# Shaping a minibinder for a Lepista nuda lectin domain

How does a helical protein grip a surface of β-strands and loops, where prolines and aromatic rings lie among polar side chains and exposed backbone? It must cover the greasy parts without stranding polar groups away from water. That is the problem posed by this site on the ricin B lectin domain-containing protein of Lepista nuda.

The target sequence: MSFTGNTLQNASSKLYTDVYGNFFEPGTKIVTYTLNEAPVGTMNQQWRIIPMMTGRNLFVIQSVSTGLYAVVDGTPDINKGIVTGLAPMEWEINTFSGPVSYNIVINVPNTDLFWDVTSSELFTQIILSKKADVPSQMWTPRPTLPSP

The starting minibinder, 93 residues long: SDEDREAIEELAERMRAADSLSAFLRLADEAIDVVKRIVKDPAFLEALENYVAEIKEQYGGGDDDDDDDGVSDVTLRLYIHIFVQALKIIKAQ

Predicted complex (target, then binder):
């Protein structure tokens, strides 16, 4: 992707998807946190959302900072956490648009297991929850750009 | 200029209404030409140009537009959303 990546802002907490501690080890938690300020940088909060040609609405989600992928920690199920992984996982992404907002929802393909943040506390890990069509399961992609 | 910012807003609206990748990419090229008149930072311009170029490269030069089933509607909407958000940064200046 030509941009440095996209942040993903949770529609409920307004916090941003973040590779915890900017650690490069596979298995690192993917959490929500405030948007990093310019000297620290947002690299561990930037994601490449890469469409797959293998199926409609399938994507891999790659950390710009680590090159690792957002994957489920273990077998997909309710309350399983999202972590970084060496091998990509395909995610189903659908859009949810309104006149004033643009959101995506992200789920394990062919399931009702959706990315969710159950708390607005900093460093809350993203988990899989049953589809609920609520803002905690909705994310706004925002490009990260140099200043004009 | 105010005229250039208004042109960007009009192009963004037309992008949101685009029903094909080729229609979006033509509008994005036009928008980049307007942005060049407003923005002096080469890094911002390069980011926009690279974004469009990468999409064109992924989809075979950008003009395989007999409703290319290689681009899903979700992917098209996502590309449009991201580019329009980038244009809004200019308006906020």
């Amino acid at each position: 992707m030509s941009f440095t990546g996209n942040t993903l802002q949770n529609a409920s907490s307004k916090l941003y998807t973040d590779v915890y501690g900017n650690f490069f080890e596979p298995g690192t938690k993917i959490v929500t946190y405030t948007l990093n300020e310019a000297p620290v940088g947002t690299m561990n909060q930037q994601w490449r959302i890469i469409p797959m040609m293998t199926g409609r609405n399938l994507f891999v989600i790659q950390s710009v900072s680590t090159g690792l992928y957002a994957v489920v920690d273990g077998t997909p199920d309710i309350n399983k956490g999202i972590v970084t992984g060496l091998a990509p996982m395909e995610w189903e992404i659908n859009t949810f648009s309104g006149p004033v907002s643009y959101n995506i929802v992200i789920n394990v393909p062919n399931t009702d297991l959706f990315w969710d943040v159950t708390s607005s506390e900093l460093f809350t890990q993203i988990i899989l929850s049953k589809k609920a069509d609520v803002p905690s399961q909705m994310w706004t992609p925002r490009p990260t750009l140099p200043s004009p | 200029s105010d005229e250039d910012r208004e042109a960007i807003e009009e192009l963004a609206e037309r992008m949101r209404a685009a029903d094909s990748l080729s229609a979006f990419l033509r509008l994005a090229d036009e928008a980049i030409d307007v942005v060049k008149r407003i923005v002096k930072d080469p890094a911002f311009l390069e980011a926009l140009e690279n974004y469009v170029a990468e999409i064109k490269e992924q989809y075979g030069g950008g003009d395989d537009d007999d409703d290319d089933d290689g681009v899903s509607d979700v992917t098209l909407r996502l590309y449009i959303h991201i580019f329009v958000q980038a244009l809004k940064i200019i308006k906020a200046q």

All structures and binding outcomes here are computed predictions, not measurements. Each trial mutates the binder's parent sequence, meaning the best design so far, and is compared with it.

## 1. Y51H and L78Q

Tyr51, in binder helix 3, rests on the target's Phe3, and Leu78, in helix 4, on its Phe59. Would Y51H with L78Q be expected to raise or lower binding?

Lower it sharply. The variant has no reliable modelled pose. Both mutations put more polar groups against aromatic rings, which probably weakens hydrophobic packing, though their effects cannot be separated.

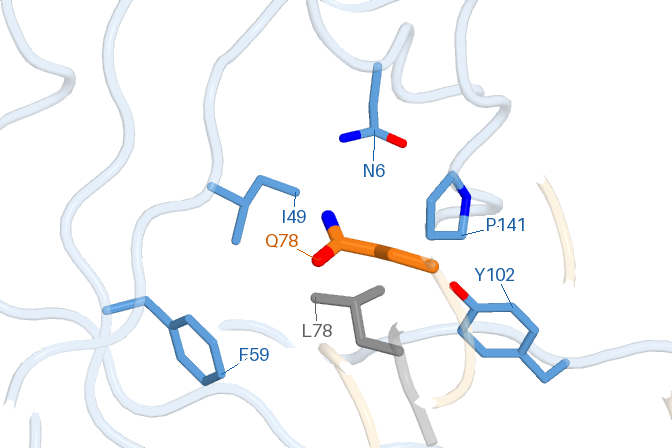
L78Q beside target Ile49, Phe59 and Tyr102, with the old side chain gray, the new one orange and target residues blue. The close-ups each come from a single predicted structure, whose polar contacts are dashed; the text counts only contacts that most of the models share.

## 2. T75S

Thr75, in helix 4, lies against the target's Pro51. Is the T75S variant a stronger or a weaker candidate?

Weaker, by prediction, and its placement becomes uncertain. Serine keeps the hydroxyl but lacks the methyl group, which may supply useful packing. The parent stays.

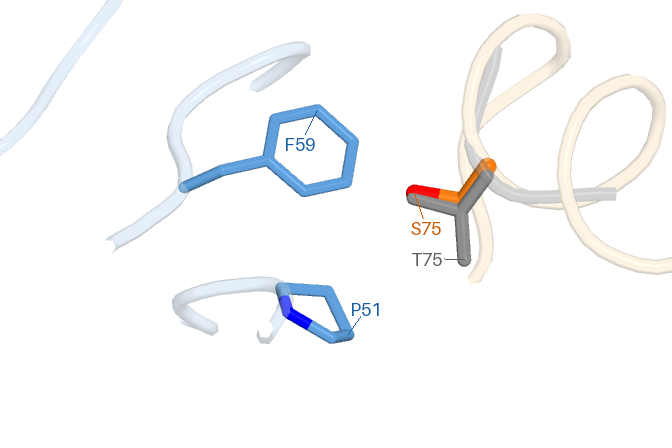
T75S near target Pro51 and Phe59.

## 3. V39L and A47G

Val39, in a loop, touches the target's Pro148, while Ala47, in helix 3, meets its Phe3. Is it true that V39L with A47G binds about as well as the parent?

No, it is predicted to bind worse, with no dependable pose. Glycine removes a methyl group and tends to loosen helices, but the larger leucine could also be responsible.

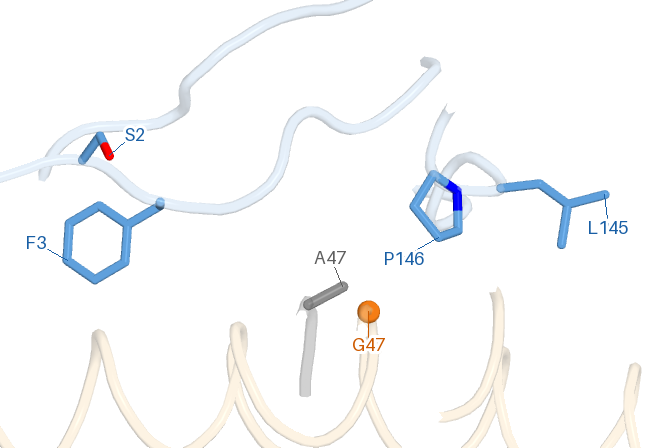
A47G near target Phe3, Leu145 and Pro146.

## 4. Q58G and A86G

Gln58, in helix 3, grazes the target's Pro51 and Met53. Ala86, in helix 4, sits on its Phe3. Is the variant with Q58G and A86G a worse binder?

Yes, it is expected to be, and no clear binding position emerges. A glycine in each contacting helix plausibly costs both rigidity and packing surface.

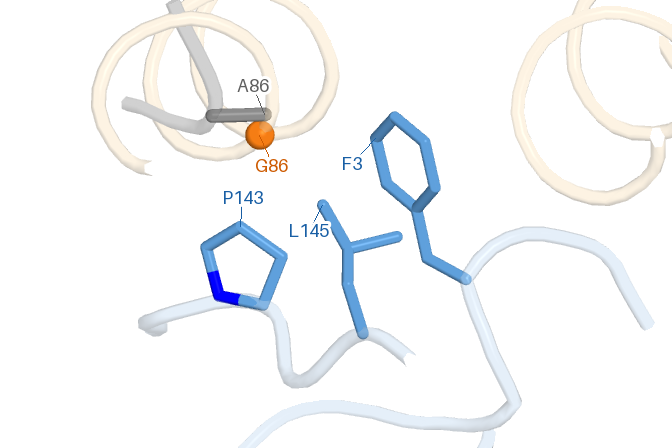
A86G near target Phe3, Pro143 and Leu145.

## 5. E54D

Glu54, in helix 3, only brushes the target's Ser2. Is E54D good or bad for binding?

Neither, the prediction suggests, so the parent is kept. Asp54 brushes the target's Met1 instead. Shortening the side chain while keeping its charge seems to matter little at so light a contact.

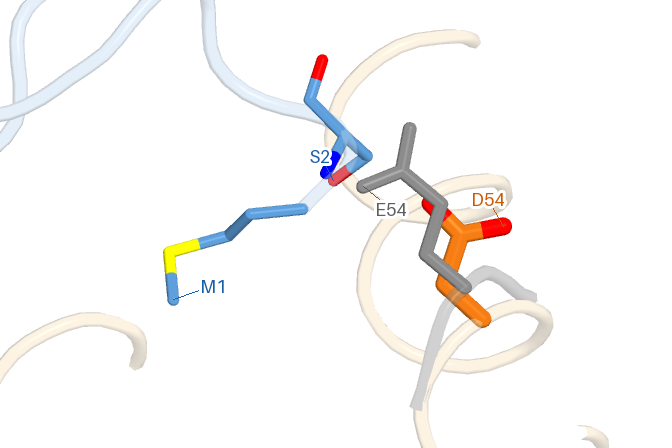
E54D beside target Met1 and Ser2.

## 6. E54Q and I82F

Glu54 skims the target's Ser2, while Ile82, in helix 4, nestles among its Phe3, Asn6 and Pro143. Do E54Q and I82F together impair binding?

Yes, severely in the prediction, leaving no trustworthy pose. A rigid phenyl ring may not fit isoleucine's enclosed space, although the lost charge at position 54 could contribute.

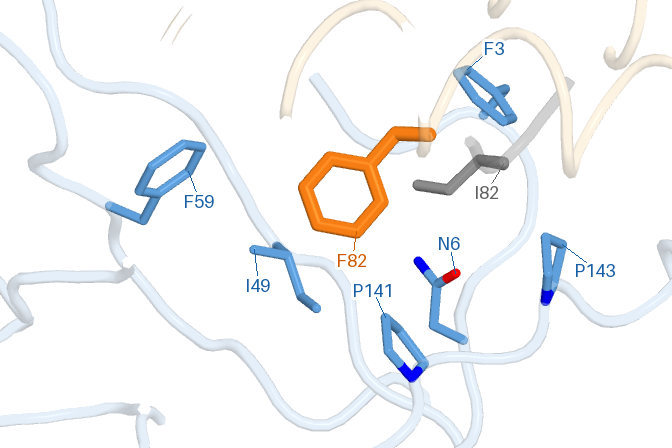
I82F among target Phe3, Asn6 and Pro143.

## 7. F44L and V74F

Phe44, in helix 3, covers the target's Leu145 and Pro148. Val74, in helix 4, meets its Asn57 and Phe59. Should F44L with V74F raise or lower binding?

Lower it greatly, most likely, and the complex cannot be modelled with confidence. Losing the ring at 44 may reduce packing, adding one at 74 may crowd the target, or both.

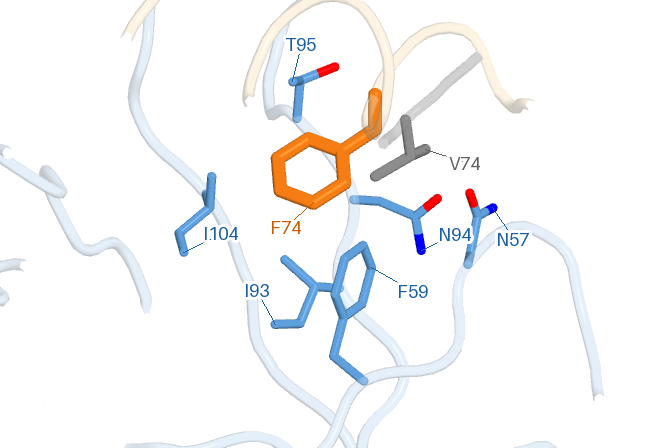
V74F near target Asn57, Phe59, Asn94 and Thr95.

## 8. A47M and Y51H

Ala47 and Tyr51, a turn apart in helix 3, both touch the target's Phe3. Do A47M and Y51H make a stronger or a weaker candidate?

Weaker, as computed, with no settled pose. Methionine may be too long for this spot. Both variants carrying His51 fare poorly, but neither tests it alone.

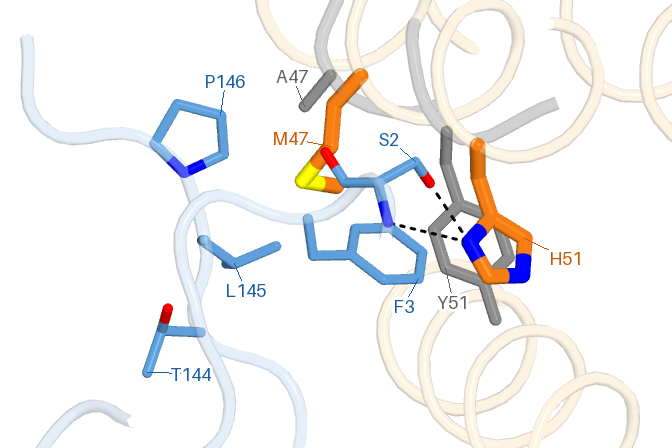
A47M and Y51H around target Ser2, Phe3 and Leu145.

## 9. D41Y and Q58T

Asp41, in a loop, lies on the target's Pro148, and Gln58 grazes its Pro51 and Met53. Does the variant with D41Y and Q58T bind about as well as the parent?

It is predicted to bind better, and becomes the parent sequence. Tyr41 keeps the Pro148 contact, which binder residues Val39, Ile89 and Gln93 give up. Ala47 now also reaches the target's Pro146, while Thr58 has no lasting partner. Aromatic rings stack well on proline, so tyrosine is a plausible cause, though it is not tested alone.

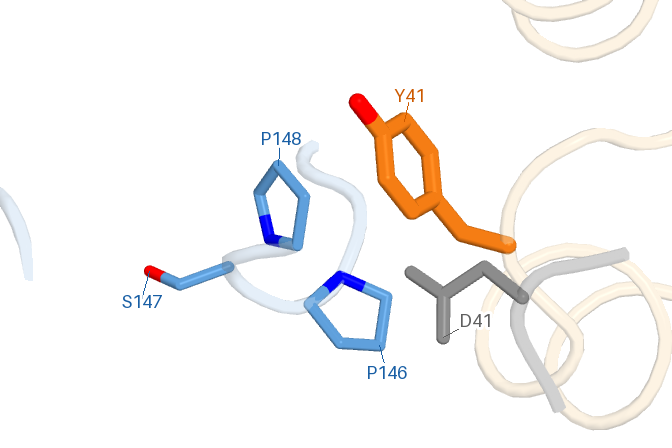
D41Y beside target Pro146, Ser147 and Pro148.

## 10. F44V and A47P

Phe44 now rests on the target's Leu145 and Pro146, and Ala47 on its Phe3 and Pro146. Is the variant with F44V and A47P worse at binding?

No, the two are predicted to be comparable, and the parent stays. Val44 hardly reaches Pro146, but Pro47 adds the target's Leu145 to its partners, and Tyr41 spreads onto the target's Pro146 and Ser147. These gains may offset the lost ring, despite proline's tendency to strain helices.

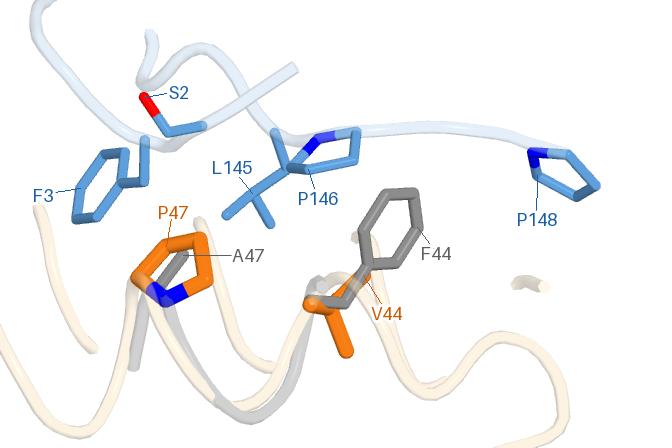
F44V and A47P near target Phe3, Leu145 and Pro146.

## 11. E54L

Glu54 still makes only glancing contact with the target's Ser2. Is E54L good or bad for binding?

Bad, according to the prediction. Leu54 touches Ser2 just as lightly, so contacts do not explain the drop. Since aspartate is tolerated, this position may prefer an acidic or at least polar group.

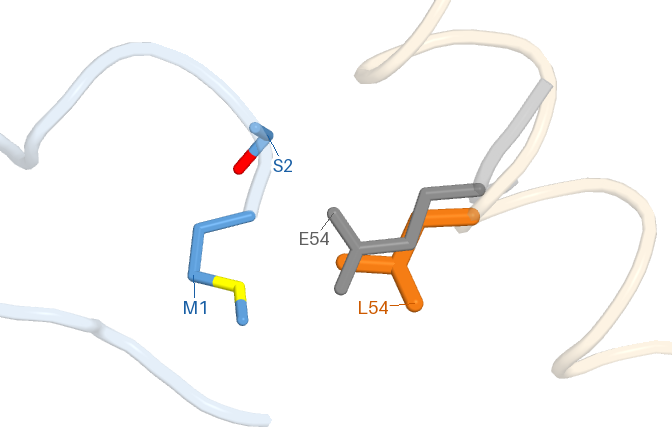
E54L beside target Met1 and Ser2.

## 12. R77V and Q85V

In helix 4, Arg77 skims the target's Thr95 and Tyr102, and Gln85 leans on its Pro143. Is binding impaired by R77V with Q85V?

Yes, predicted binding falls. Yet Val77 sits more firmly on Thr95 and Tyr102, and Val85 keeps Pro143. Binder Val39 and Ile89 regain the target's Pro148 and Phe44 reaches its Ser147, though Ile89 leaves its Leu145. The contacts offer no clear explanation, but two β-branched valines may destabilize the helix.

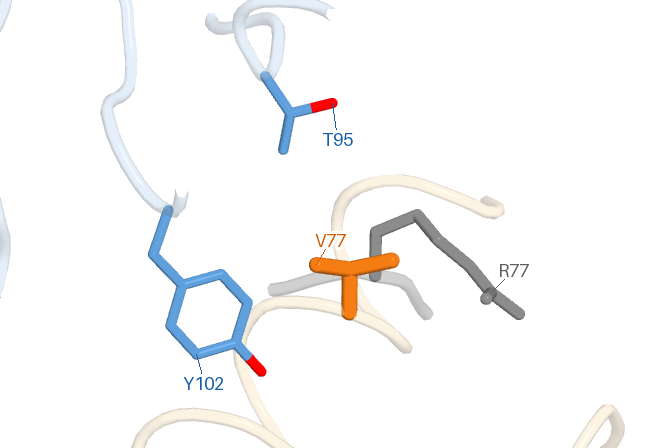
R77V beside target Thr95 and Tyr102.

## 13. L78D

Leu78 now fits against the target's Ile49, Phe59 and Tyr102, and its backbone hydrogen-bonds to Tyr102. Would L78D be expected to raise or lower binding?

Lower it drastically, with no credible pose remaining. Burying a carboxylate among hydrophobic groups probably costs too much lost hydration. This agrees with the earlier variant carrying Gln78.

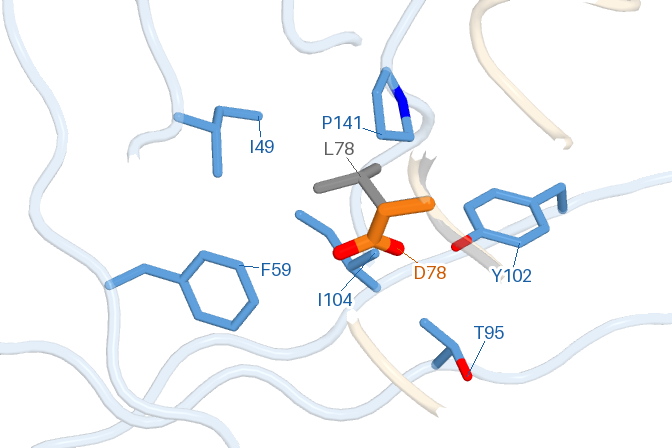
L78D laid onto the parent's pose, among target Ile49, Phe59 and Tyr102.

## 14. R77E

Arg77 lightly touches the target's Thr95 and Tyr102. Is the R77E variant a stronger or a weaker candidate?

Neither; it is predicted to be equivalent and is not carried forward. Glu77 lies against Thr95 and hydrogen-bonds to it. Binder Thr75 gains the target's Phe59, and Ala86 shifts from its Phe3 to its Pro143. The sign of the charge seems unimportant here, and the new bond may merely replace one to water.

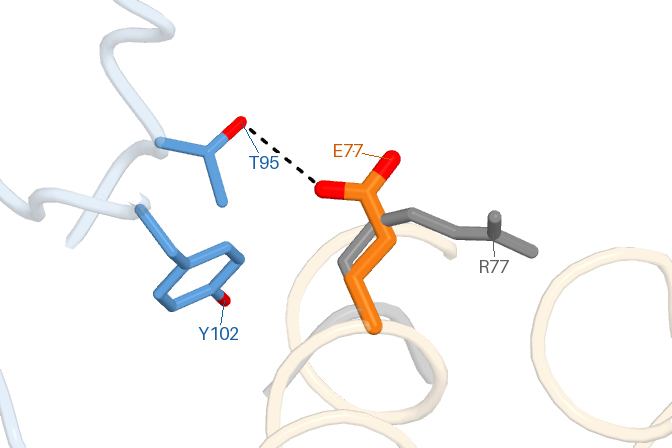
R77E beside target Thr95 and Tyr102.

## 15. F44W and I89Q

Phe44 covers the target's Leu145 and Pro146, and Ile89, in helix 4, also touches Leu145. Does the variant with F44W and I89Q bind about as well as the parent?

It is predicted to bind better, and becomes the parent sequence. Both new residues keep that packing and add hydrogen bonds to the target's backbone, Trp44 at Pro146 and Gln89 at Pro143. Proline-rich stretches offer carbonyl oxygens but few backbone donors, so indole and amide NH groups probably suit this one. Either mutation, or both, may account for the gain.

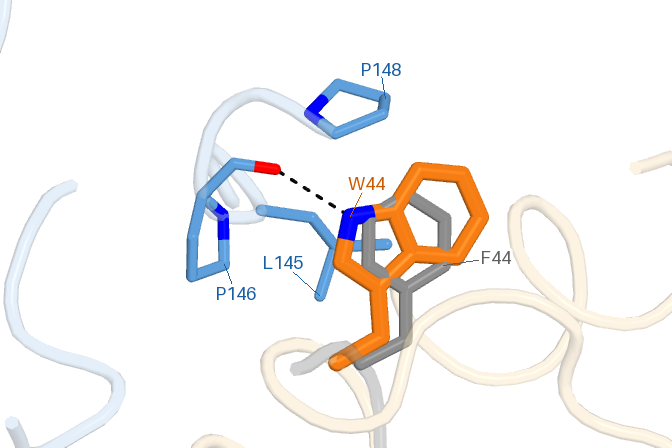
F44W beside target Leu145, Pro146 and Pro148.

## 16. V74D

Val74 now contacts the target's Asn57, Phe59, Ile93 and Asn94. Is the V74D variant worse at binding?

No, it is expected to be better, and takes over as the parent sequence. Asp74 lies against the target's Asn94 and Thr95, bonding to Thr95 through its own backbone and also hydrogen-bonding to Thr95's backbone. Binder Thr75 trades the target's Pro51 for Phe59 and a hydrogen bond to Asn57, while Leu78's backbone bonds to the target's Tyr102 again. A short polar side chain probably suits this strand's exposed backbone and lets the helix reseat.

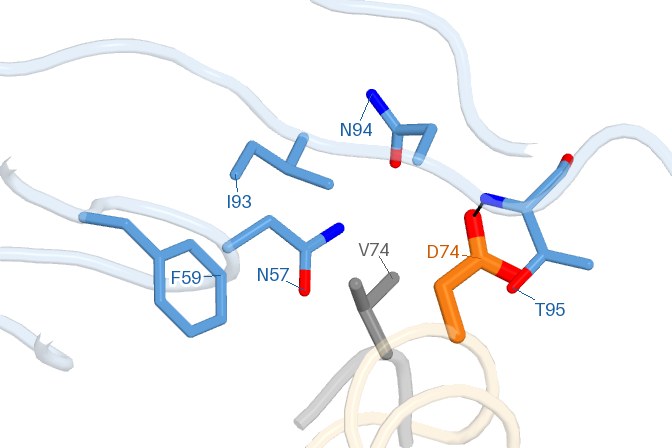
V74D near target Asn57, Asn94 and Thr95.

## 17. E54D

In this parent, Glu54 rests on the target's Met1 and Ser2 and hydrogen-bonds to Met1's backbone. Is E54D good or bad for binding here?

Neither, by prediction, so Glu54 stays. Asp54 keeps Ser2 and bonds to the backbone of the target's Phe3 instead. One backbone bond apparently substitutes for another.

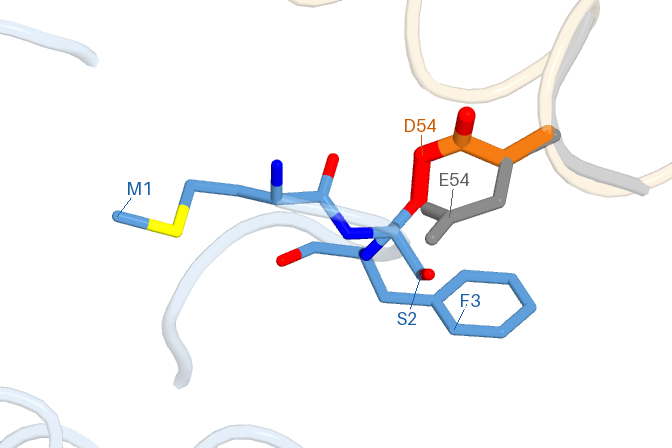
E54D beside target Met1, Ser2 and Phe3.

## What does this target want from a binder?

The best design carries D41Y, F44W, Q58T, V74D and I89Q. It has a confidently modelled interface and is predicted to bind far better than the starting design.

Its sequence: SDEDREAIEELAERMRAADSLSAFLRLADEAIDVVKRIVKYPAWLEALENYVAEIKETYGGGDDDDDDDGVSDDTLRLYIHIFVQALKQIKAQ

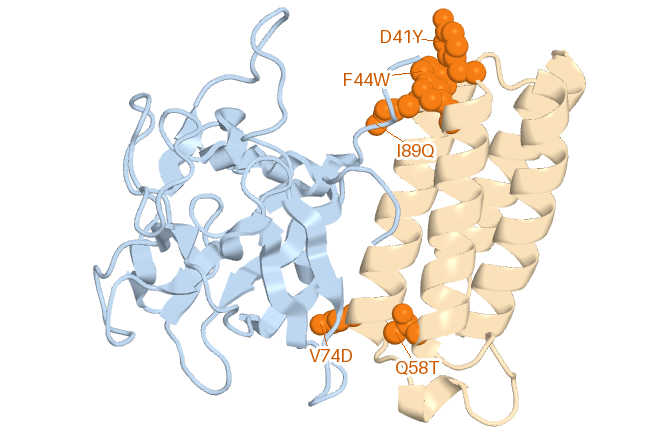
The final complex, with the target pale blue, the binder pale orange and side chains that differ from the start as orange spheres.

The predictions favor a hydrophobic center. Binder Leu78 covers the target's Phe59 and Tyr102, with His81 alongside on the target's Tyr102 and Pro141. Binder Ala47, Leu48, Tyr51, Ile82 and Ala86 surround the target's Phe3. Position 78 most clearly needs a nonpolar side chain, while the evidence for keeping Tyr51 and Ile82 comes only from paired mutations.

Along the target's proline-rich tail, they favor aromatic rings and hydrogen-bond donors, as supplied by binder Tyr41, Trp44 and Gln89, each introduced as part of a pair. Near the target's Asn57 and Thr95, they favor aspartate at binder position 74 and threonine over serine at 75. Position 54 accepts either acidic residue, and 77 either arginine or glutamate.

They disfavor a buried charge at 78 and leucine at 54. Less certainly, they disfavor glycine in the contacting helices, valines at both 77 and 85, and phenylalanine at 74 or 82. Extra contacts alone do not ensure better predicted binding, and the same aspartate that helps at 74 is damaging one helical turn away at 78.